The target, a KTSC domain-containing protein from Bacillota, poses a problem of mixed chemistry. Its site combines oily and aromatic side chains with charged and polar ones, spread across helix, strand and loop. A binder has to cover the oily parts without stranding a charge away from water.

Target sequence: MNIVHLEPEEFVNQAFKTSSKITSRIYIVDGKAAVMVYLCQDKNNLYYMDRAQTTKEKQYEIDHMDFYELHAQLYRKIALDQKMREHIN

Starting design, a 78-residue minibinder: SLDLQAVLDILRTILAIVKDIKANPGNPSDKKTIRTFKIMLRAIRRNLKKHDVDPKVKKEILRLIKEIEKIIKEIEAQ

The predicted pose of the binder on its target:
Amino acid sequence: MNIVHLEPEEFVNQAFKTSSKITSRIYIVDGKAAVMVYLCQDKNNLYYMDRAQTTKEKQYEIDHMDFYELHAQLYRKIALDQKMREHIN
Amino acid sequence: SLDLQAVLDILRTILAIVKDIKANPGNPSDKKTIRTFKIMLRAIRRNLKKHDVDPKVKKEILRLIKEIEKIIKEIEAQ
Repeated sequence: MNIVHLEPEEFVNQAFKTSSKITSRIYIVDGKAAVMVYLCQDKNNLYYMDRAQTTKEKQYEIDHMDFYELHAQLYRKIALDQKMREHIN
Repeated sequence: SLDLQAVLDILRTILAIVKDIKANPGNPSDKKTIRTFKIMLRAIRRNLKKHDVDPKVKKEILRLIKEIEKIIKEIEAQ
């Protein structure tokens, strides 16, 4: 299953198209920052969007994080969660 | 066909988060979070116009959107 990042407007449009359940997850990035991710899926793709996350860690501000680094971490975390969910039946 | 339960679920999640922001202000990420939610609410309104949505469900979706927008205005007014 492919993991696809969407911007907020694209994610809403996709959710209307796919008629799938929307879920949310919180991932800790760089050991400090909480990033909330919304997910929806069709048969072939798991779509996600991130949002600016409220964090209590003073060492992390999402405005300073590199886009590629953020999404590389999110991709790995989402992929790991997907694999673990496939093993829990 | 369109799964309106998914739309309601995202709106209920957004509502819970904006209530939390109002109750616990001061996080520097809150401004970007609110901007993201505004974009999502506009996209939901647009899609309600483009799709044939059960009037009862459409009314509830719009009620949630208006509640969220009210809270956002309260946050921004402080």

All structures and outcomes here are computed rather than measured, so every verdict on binding is a prediction drawn from a modelled interface.

At the start, the binder's first helix lies against the target's F16, I22 and Y38, while its second runs past the target's P8, E9, V12 and N13. Each trial makes one or more replacements in the binder and is compared with the working design, the best so far.

Q: How would binding to the target shift if the binder took on I10R?

A: It is predicted to weaken greatly. In the first helix, binder I10 rests against target I22, one oily side chain on another. With arginine there, the model finds no reliable binding arrangement. A long, charged side chain probably suits this nonpolar spot poorly, and I10 stays.

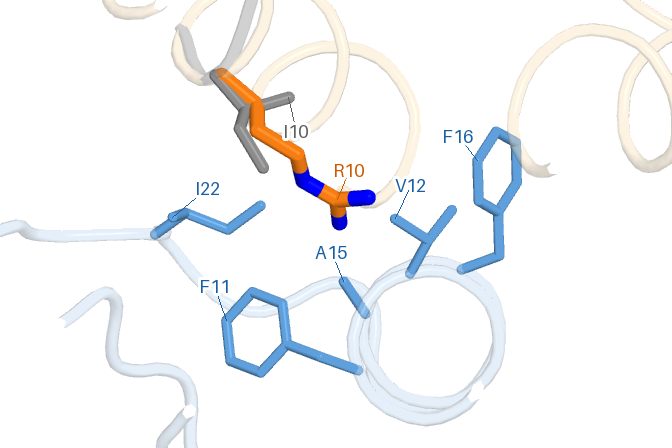
I10R, laid onto the earlier pose near target F11, V12, A15, F16 and I22, with the old side chain gray, the new one orange and target residues blue. Each close-up shows one of several predicted models, with close polar atoms joined by dashes; the description keeps to bonds found in a majority of the models.

Q: Which is expected to bind more tightly, the I21W+H51R variant or the working design?

A: The variant, by a wide margin. Binder position 21, in the first helix, makes no lasting target contact as either residue. In the loop after the second helix, H51 only grazes target F16, whereas R51 packs against it, plausibly because arginine's long stem and flat tip suit an aromatic ring.

The binder also resettles. Its A6 and V7 gain target A15 and its D9 gains target I22, while its L2 and D3 give up packing on target F16 and S19. This trial cannot divide the credit between the replacements, and both enter the working design.

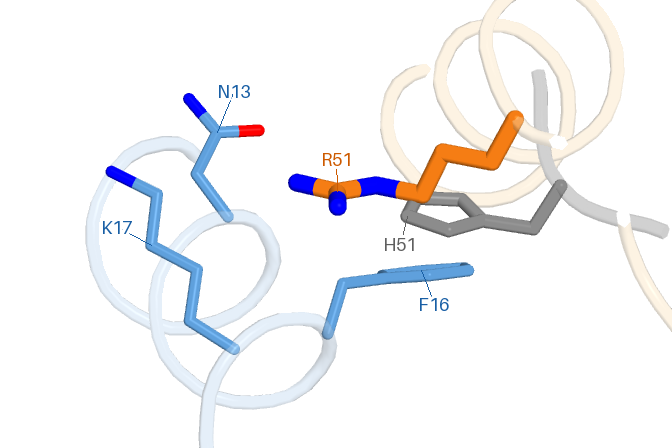
H51R, with target N13, F16 and K17.

Q: Is the T13I+R51Y variant expected to keep, gain or lose binding?

A: It is likely to lose a great deal. Binder T13, in the first helix, lies against target Y38, but isoleucine only brushes Y38 and M36. Binder Y51 still covers target F16. The pose moves, however, taking binder A6 and V7 off target A15 and bringing binder D30 near the like charge of target D63. Either replacement could be responsible, and neither is kept.

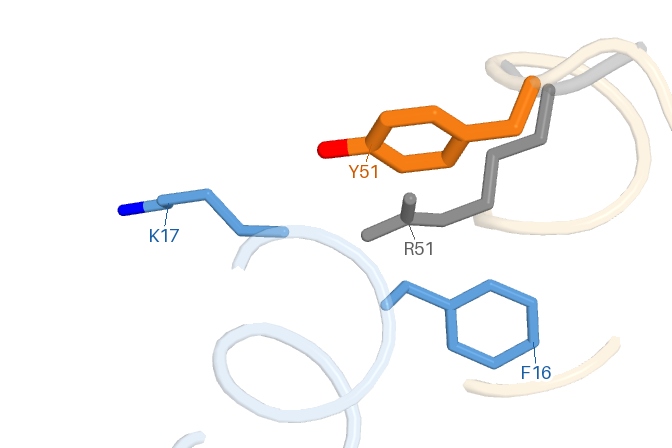
R51Y near target F16 and K17, with the old binder laid onto the new pose.

Q: Is A6D+M40Y predicted to enhance affinity, reduce it or leave it alone?

A: To reduce it sharply. Binder A6, in the first helix, sits on target A15 and I22, and binder M40, in the second, lies across target P8, V12 and M49. The variant yields no dependable pose. A charge on the first oily patch or a rigid ring on the second could each explain that, and the pair is dropped.

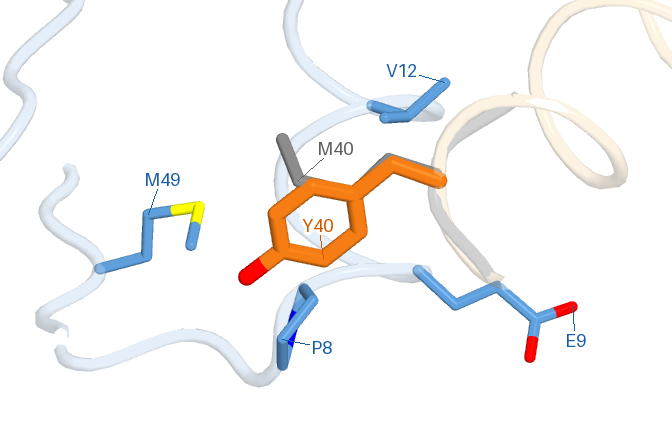
M40Y, laid onto the earlier pose near target P8, E9, V12 and M49.

Q: What would N47R do to binding?

A: It would probably weaken it severely. Binder N47, in the second helix, hydrogen-bonds to target N13 while leaning on target F16. With arginine, the model cannot place the binder with confidence. The spot seems to suit a compact, neutral polar group better than a long cation, so N47 remains.

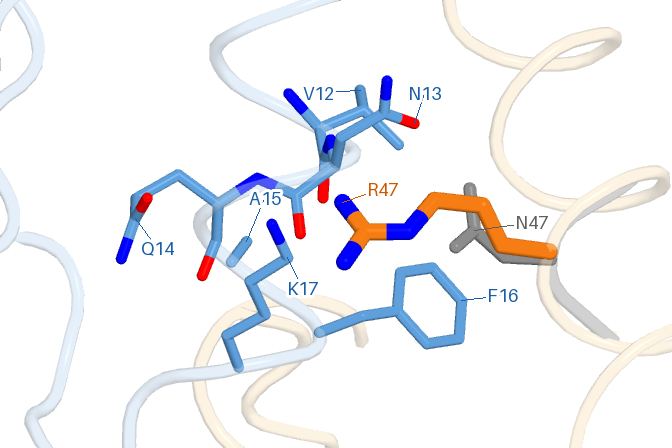
N47R, laid onto the earlier pose beside target residues V12 through K17.

Q: Between the A6G variant and the working design, which should hold the target more tightly?

A: The working design is predicted to. Binder A6 presses its methyl group against target A15 and I22, while glycine scarcely reaches I22. The binder shifts and finds other contacts, but its V7, D9 and I10 come off target A15, I22 and F11, respectively. The methyl probably helps seat the helix, and glycine's flexibility may add to the cost. Alanine is retained.

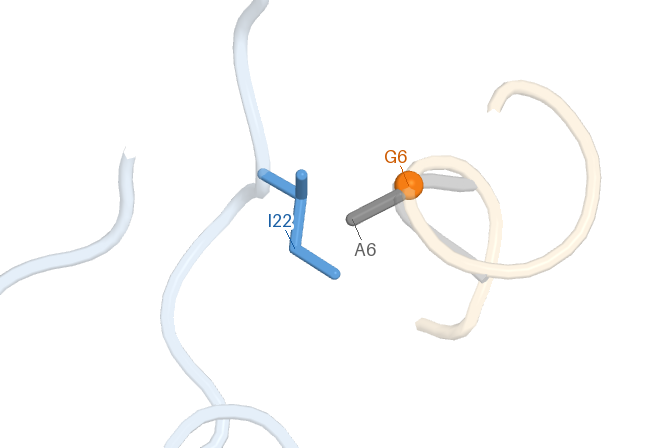
A6G near target I22, with the old binder laid onto the new pose.

Q: Should we expect F37W+R51K to keep, gain or lose binding?

A: Expect a large loss. In the second helix, binder F37 packs against the target's own R51, whereas the bulkier tryptophan merely skims target A52. Binder K51 stays on target F16 and adds a hydrogen bond to its backbone. Even so, the pose changes, binder A6 and V7 leave target A15, and V7 also leaves F16. The blame cannot be apportioned, and both replacements are discarded.

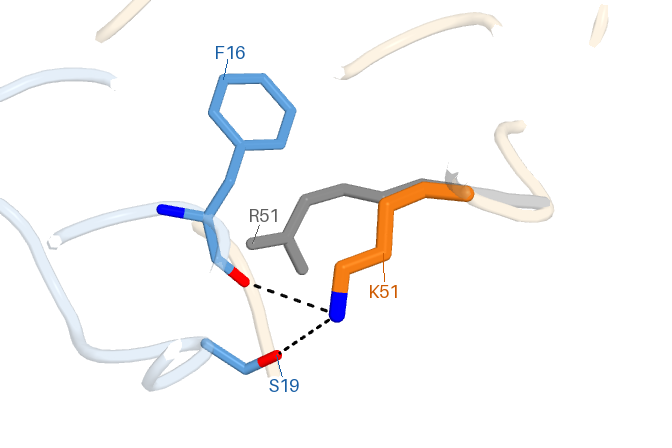
R51K near target F16 and S19, with the old binder laid onto the new pose.

Q: How should S1M+R51H be classed for its predicted effect on affinity?

A: As strongly affinity-reducing. Binder position 1, at the chain's tip, has no stable target contact before or after. Binder H51 does pack on target F16, but the pose shifts and the first helix loses the contacts with target A15 and I22 that arrived with I21W+H51R. This suggests that arginine helps hold that arrangement, though S1M cannot be ruled out. The working design stands.

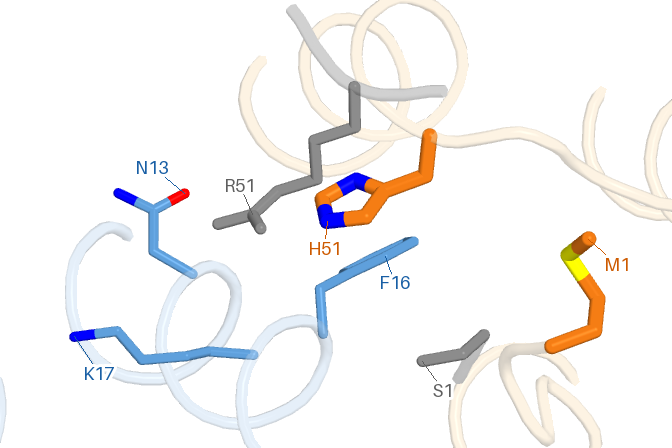
R51H and S1M, with target N13, F16 and K17.

Q: How would binding respond if the binder carried Q5M?

A: It would likely weaken a great deal. Binder Q5, in the first helix, only just reaches target K21, and methionine finds no regular partner. Binder W21 and N27 pick up target K56, while binder A6 and V7 lose target A15 and binder D9 loses target I22. The slim contact at position 5 does not explain so large an effect. Q5 stays.

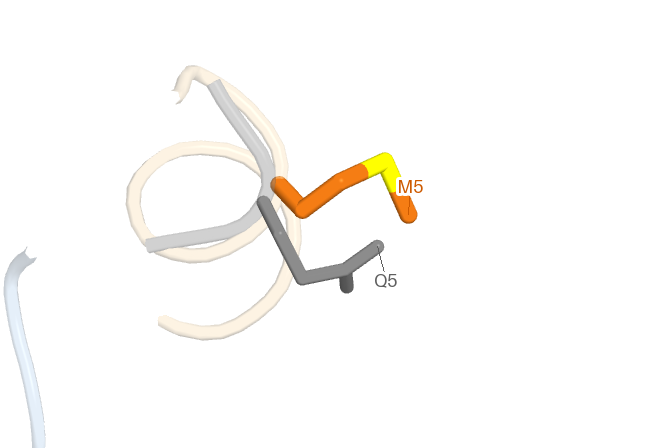
Q5M, with the old binder laid onto the new pose and no target residue close enough to draw.

Q: Set T33D beside the working design: which is the tighter predicted binder?

A: The working design, by far. Binder T33, in the second helix, rests on target R51, and aspartate turns that contact into a salt bridge. Yet binder A6 and V7 slip off target A15, and binder D9 off target I22. A charge pair at the edge of the site apparently cannot repay the lost packing, and threonine is kept.

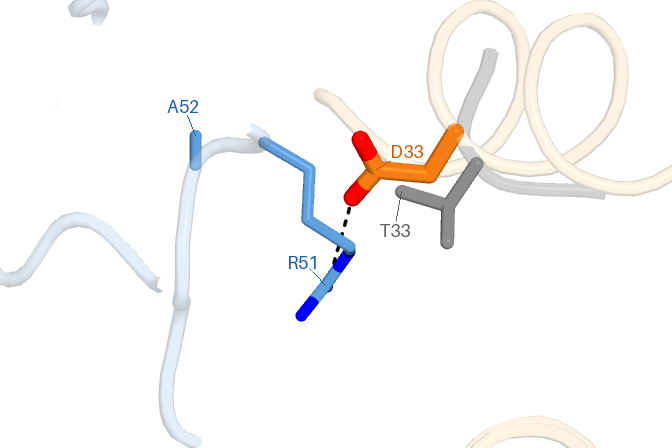
T33D, with target R51 and A52.

Q: Is binding likely to be kept, gained or lost with M40L+N47Y?

A: Lost, and heavily, in the prediction. No credible pose emerges. Leucine is oily, but shorter and more branched than binder M40, and may fit less well over target P8, V12 and M49. Tyrosine is much larger than binder N47 and may forfeit its hydrogen bond to target N13. Either could be the cause, and neither goes forward.

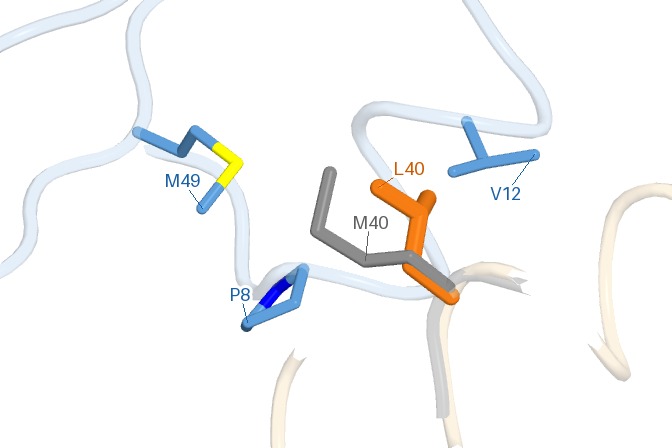
M40L, laid onto the earlier pose near target P8, V12 and M49.

Q: Would the model class A6V as affinity-enhancing, affinity-reducing or neutral?

A: Affinity-reducing, by a large margin. Binder A6 contacts target A15 and I22, whereas valine keeps I22 but trades A15 for K21. Binder V7, D9 and I10 also lose their hold on target A15, I22 and F11. Since glycine fares poorly too, the space appears sized for a methyl group, and alanine stays.

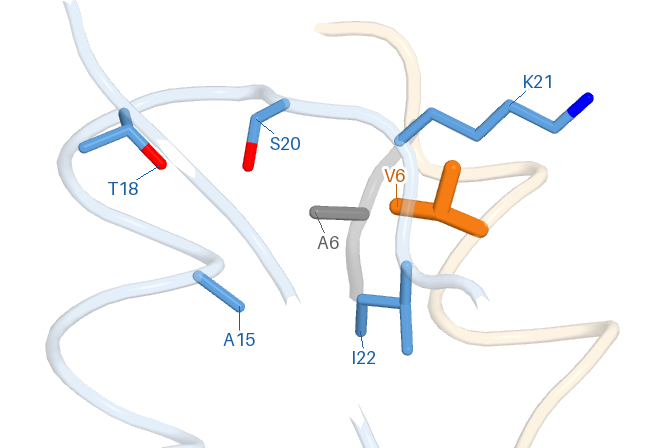
A6V, with target A15, T18, S20, K21 and I22.

Q: How would binding change with I44V?

A: It would probably strengthen. Binder position 44, in the second helix, packs against target V12 and F16 as either residue, so the contacts do not account for the gain. Valine is just as branched but one carbon smaller, and perhaps fits more comfortably. V44 joins the working design.

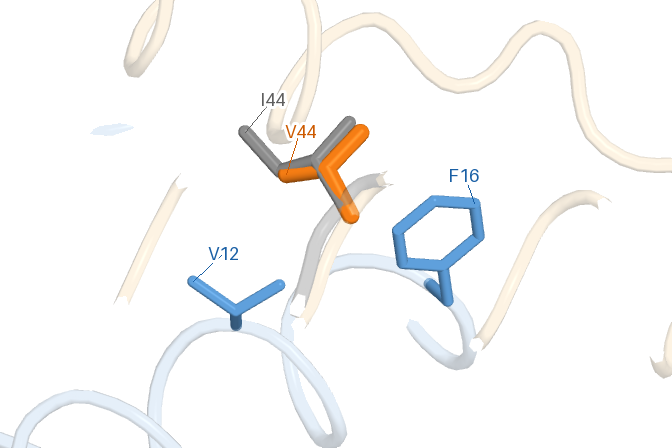
I44V, with target V12 and F16.

Q: Which is modelled to bind more tightly, D20E or the updated working design?

A: The working design. Binder position 20, in the first helix, has no persistent contact with the target as aspartate or glutamate. The charge is the same and the side chain only a carbon longer, so the interface offers no explanation. D20 is retained.

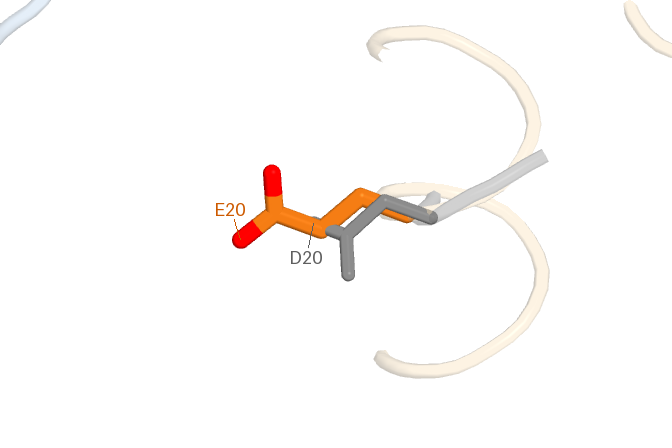
D20E, with no target residue close enough to draw.

Q: Is S29D expected to keep, gain or lose binding?

A: It is likely to lose some. Binder S29, in the loop between the first and second helices, has no settled target partner. Aspartate packs against target K56, but without a salt bridge. The new touch may not repay the cost of drawing a charge away from water, and serine remains.

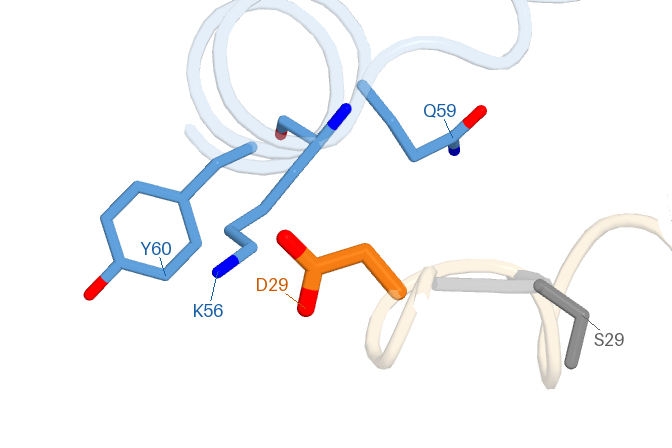
S29D near target K56, Q59 and Y60, with the old binder laid onto the new pose.

Q: Where does W21I+S29D fall: affinity-enhancing, affinity-reducing or neutral?

A: It is predicted to be affinity-reducing. Binder position 21 again makes no lasting contact as either residue. This time binder D29 lies against target A52 and near target D63, where like charges may repel. S29D alone also lowers predicted binding, so the loss need not come from removing tryptophan. Neither replacement is adopted.

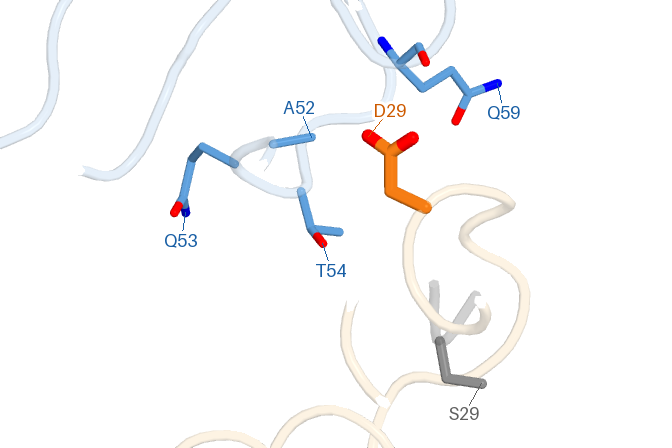
S29D near target A52, Q53, T54 and Q59, with the old binder laid onto the new pose.

The best design overall carries I21W+I44V+H51R. It has a confidently modelled interface and is predicted to bind far better than the start.

Final design: SLDLQAVLDILRTILAIVKDWKANPGNPSDKKTIRTFKIMLRAVRRNLKKRDVDPKVKKEILRLIKEIEKIIKEIEAQ

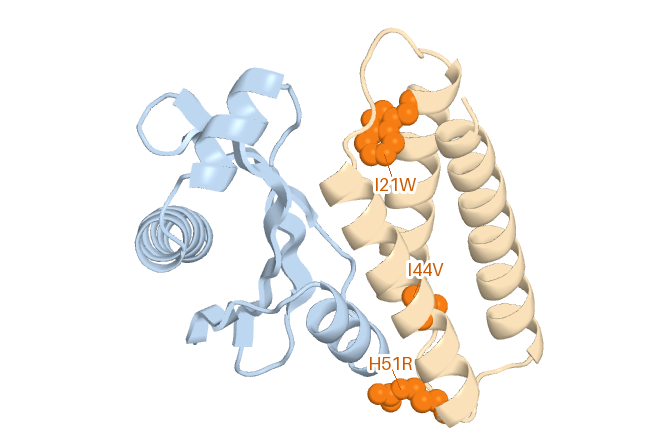
The final complex, with the target pale blue, the binder pale orange and the side chains that differ from the start as orange spheres.

For this target, the predictions favor closely fitted nonpolar side chains. In the binder's first helix, that means alanine at 6, V7 on target A15 and F16, and an oily I10 on target F11 and I22. In the second, it means valine at 44 on target V12 and F16, with flexible M40 across target P8, V12 and M49, although M40 is only ever replaced alongside another residue.

Polar groups complete the modelled interface. Binder N47 hydrogen-bonds to target N13, binder D9 hydrogen-bonds to the backbone of target I22, and binder R46 and K32 form salt bridges with target E9 and D63. Arginine at binder position 51, against target F16, appears preferred, though that evidence also comes from paired replacements.

The predictions argue against arginine at binder 10 or 47, glycine or valine at 6, aspartate at 29 or 33, and the less easily explained Q5M and D20E. They also warn against valuing a new salt bridge or hydrogen bond when it comes with the first helix losing its seat on target A15 and I22.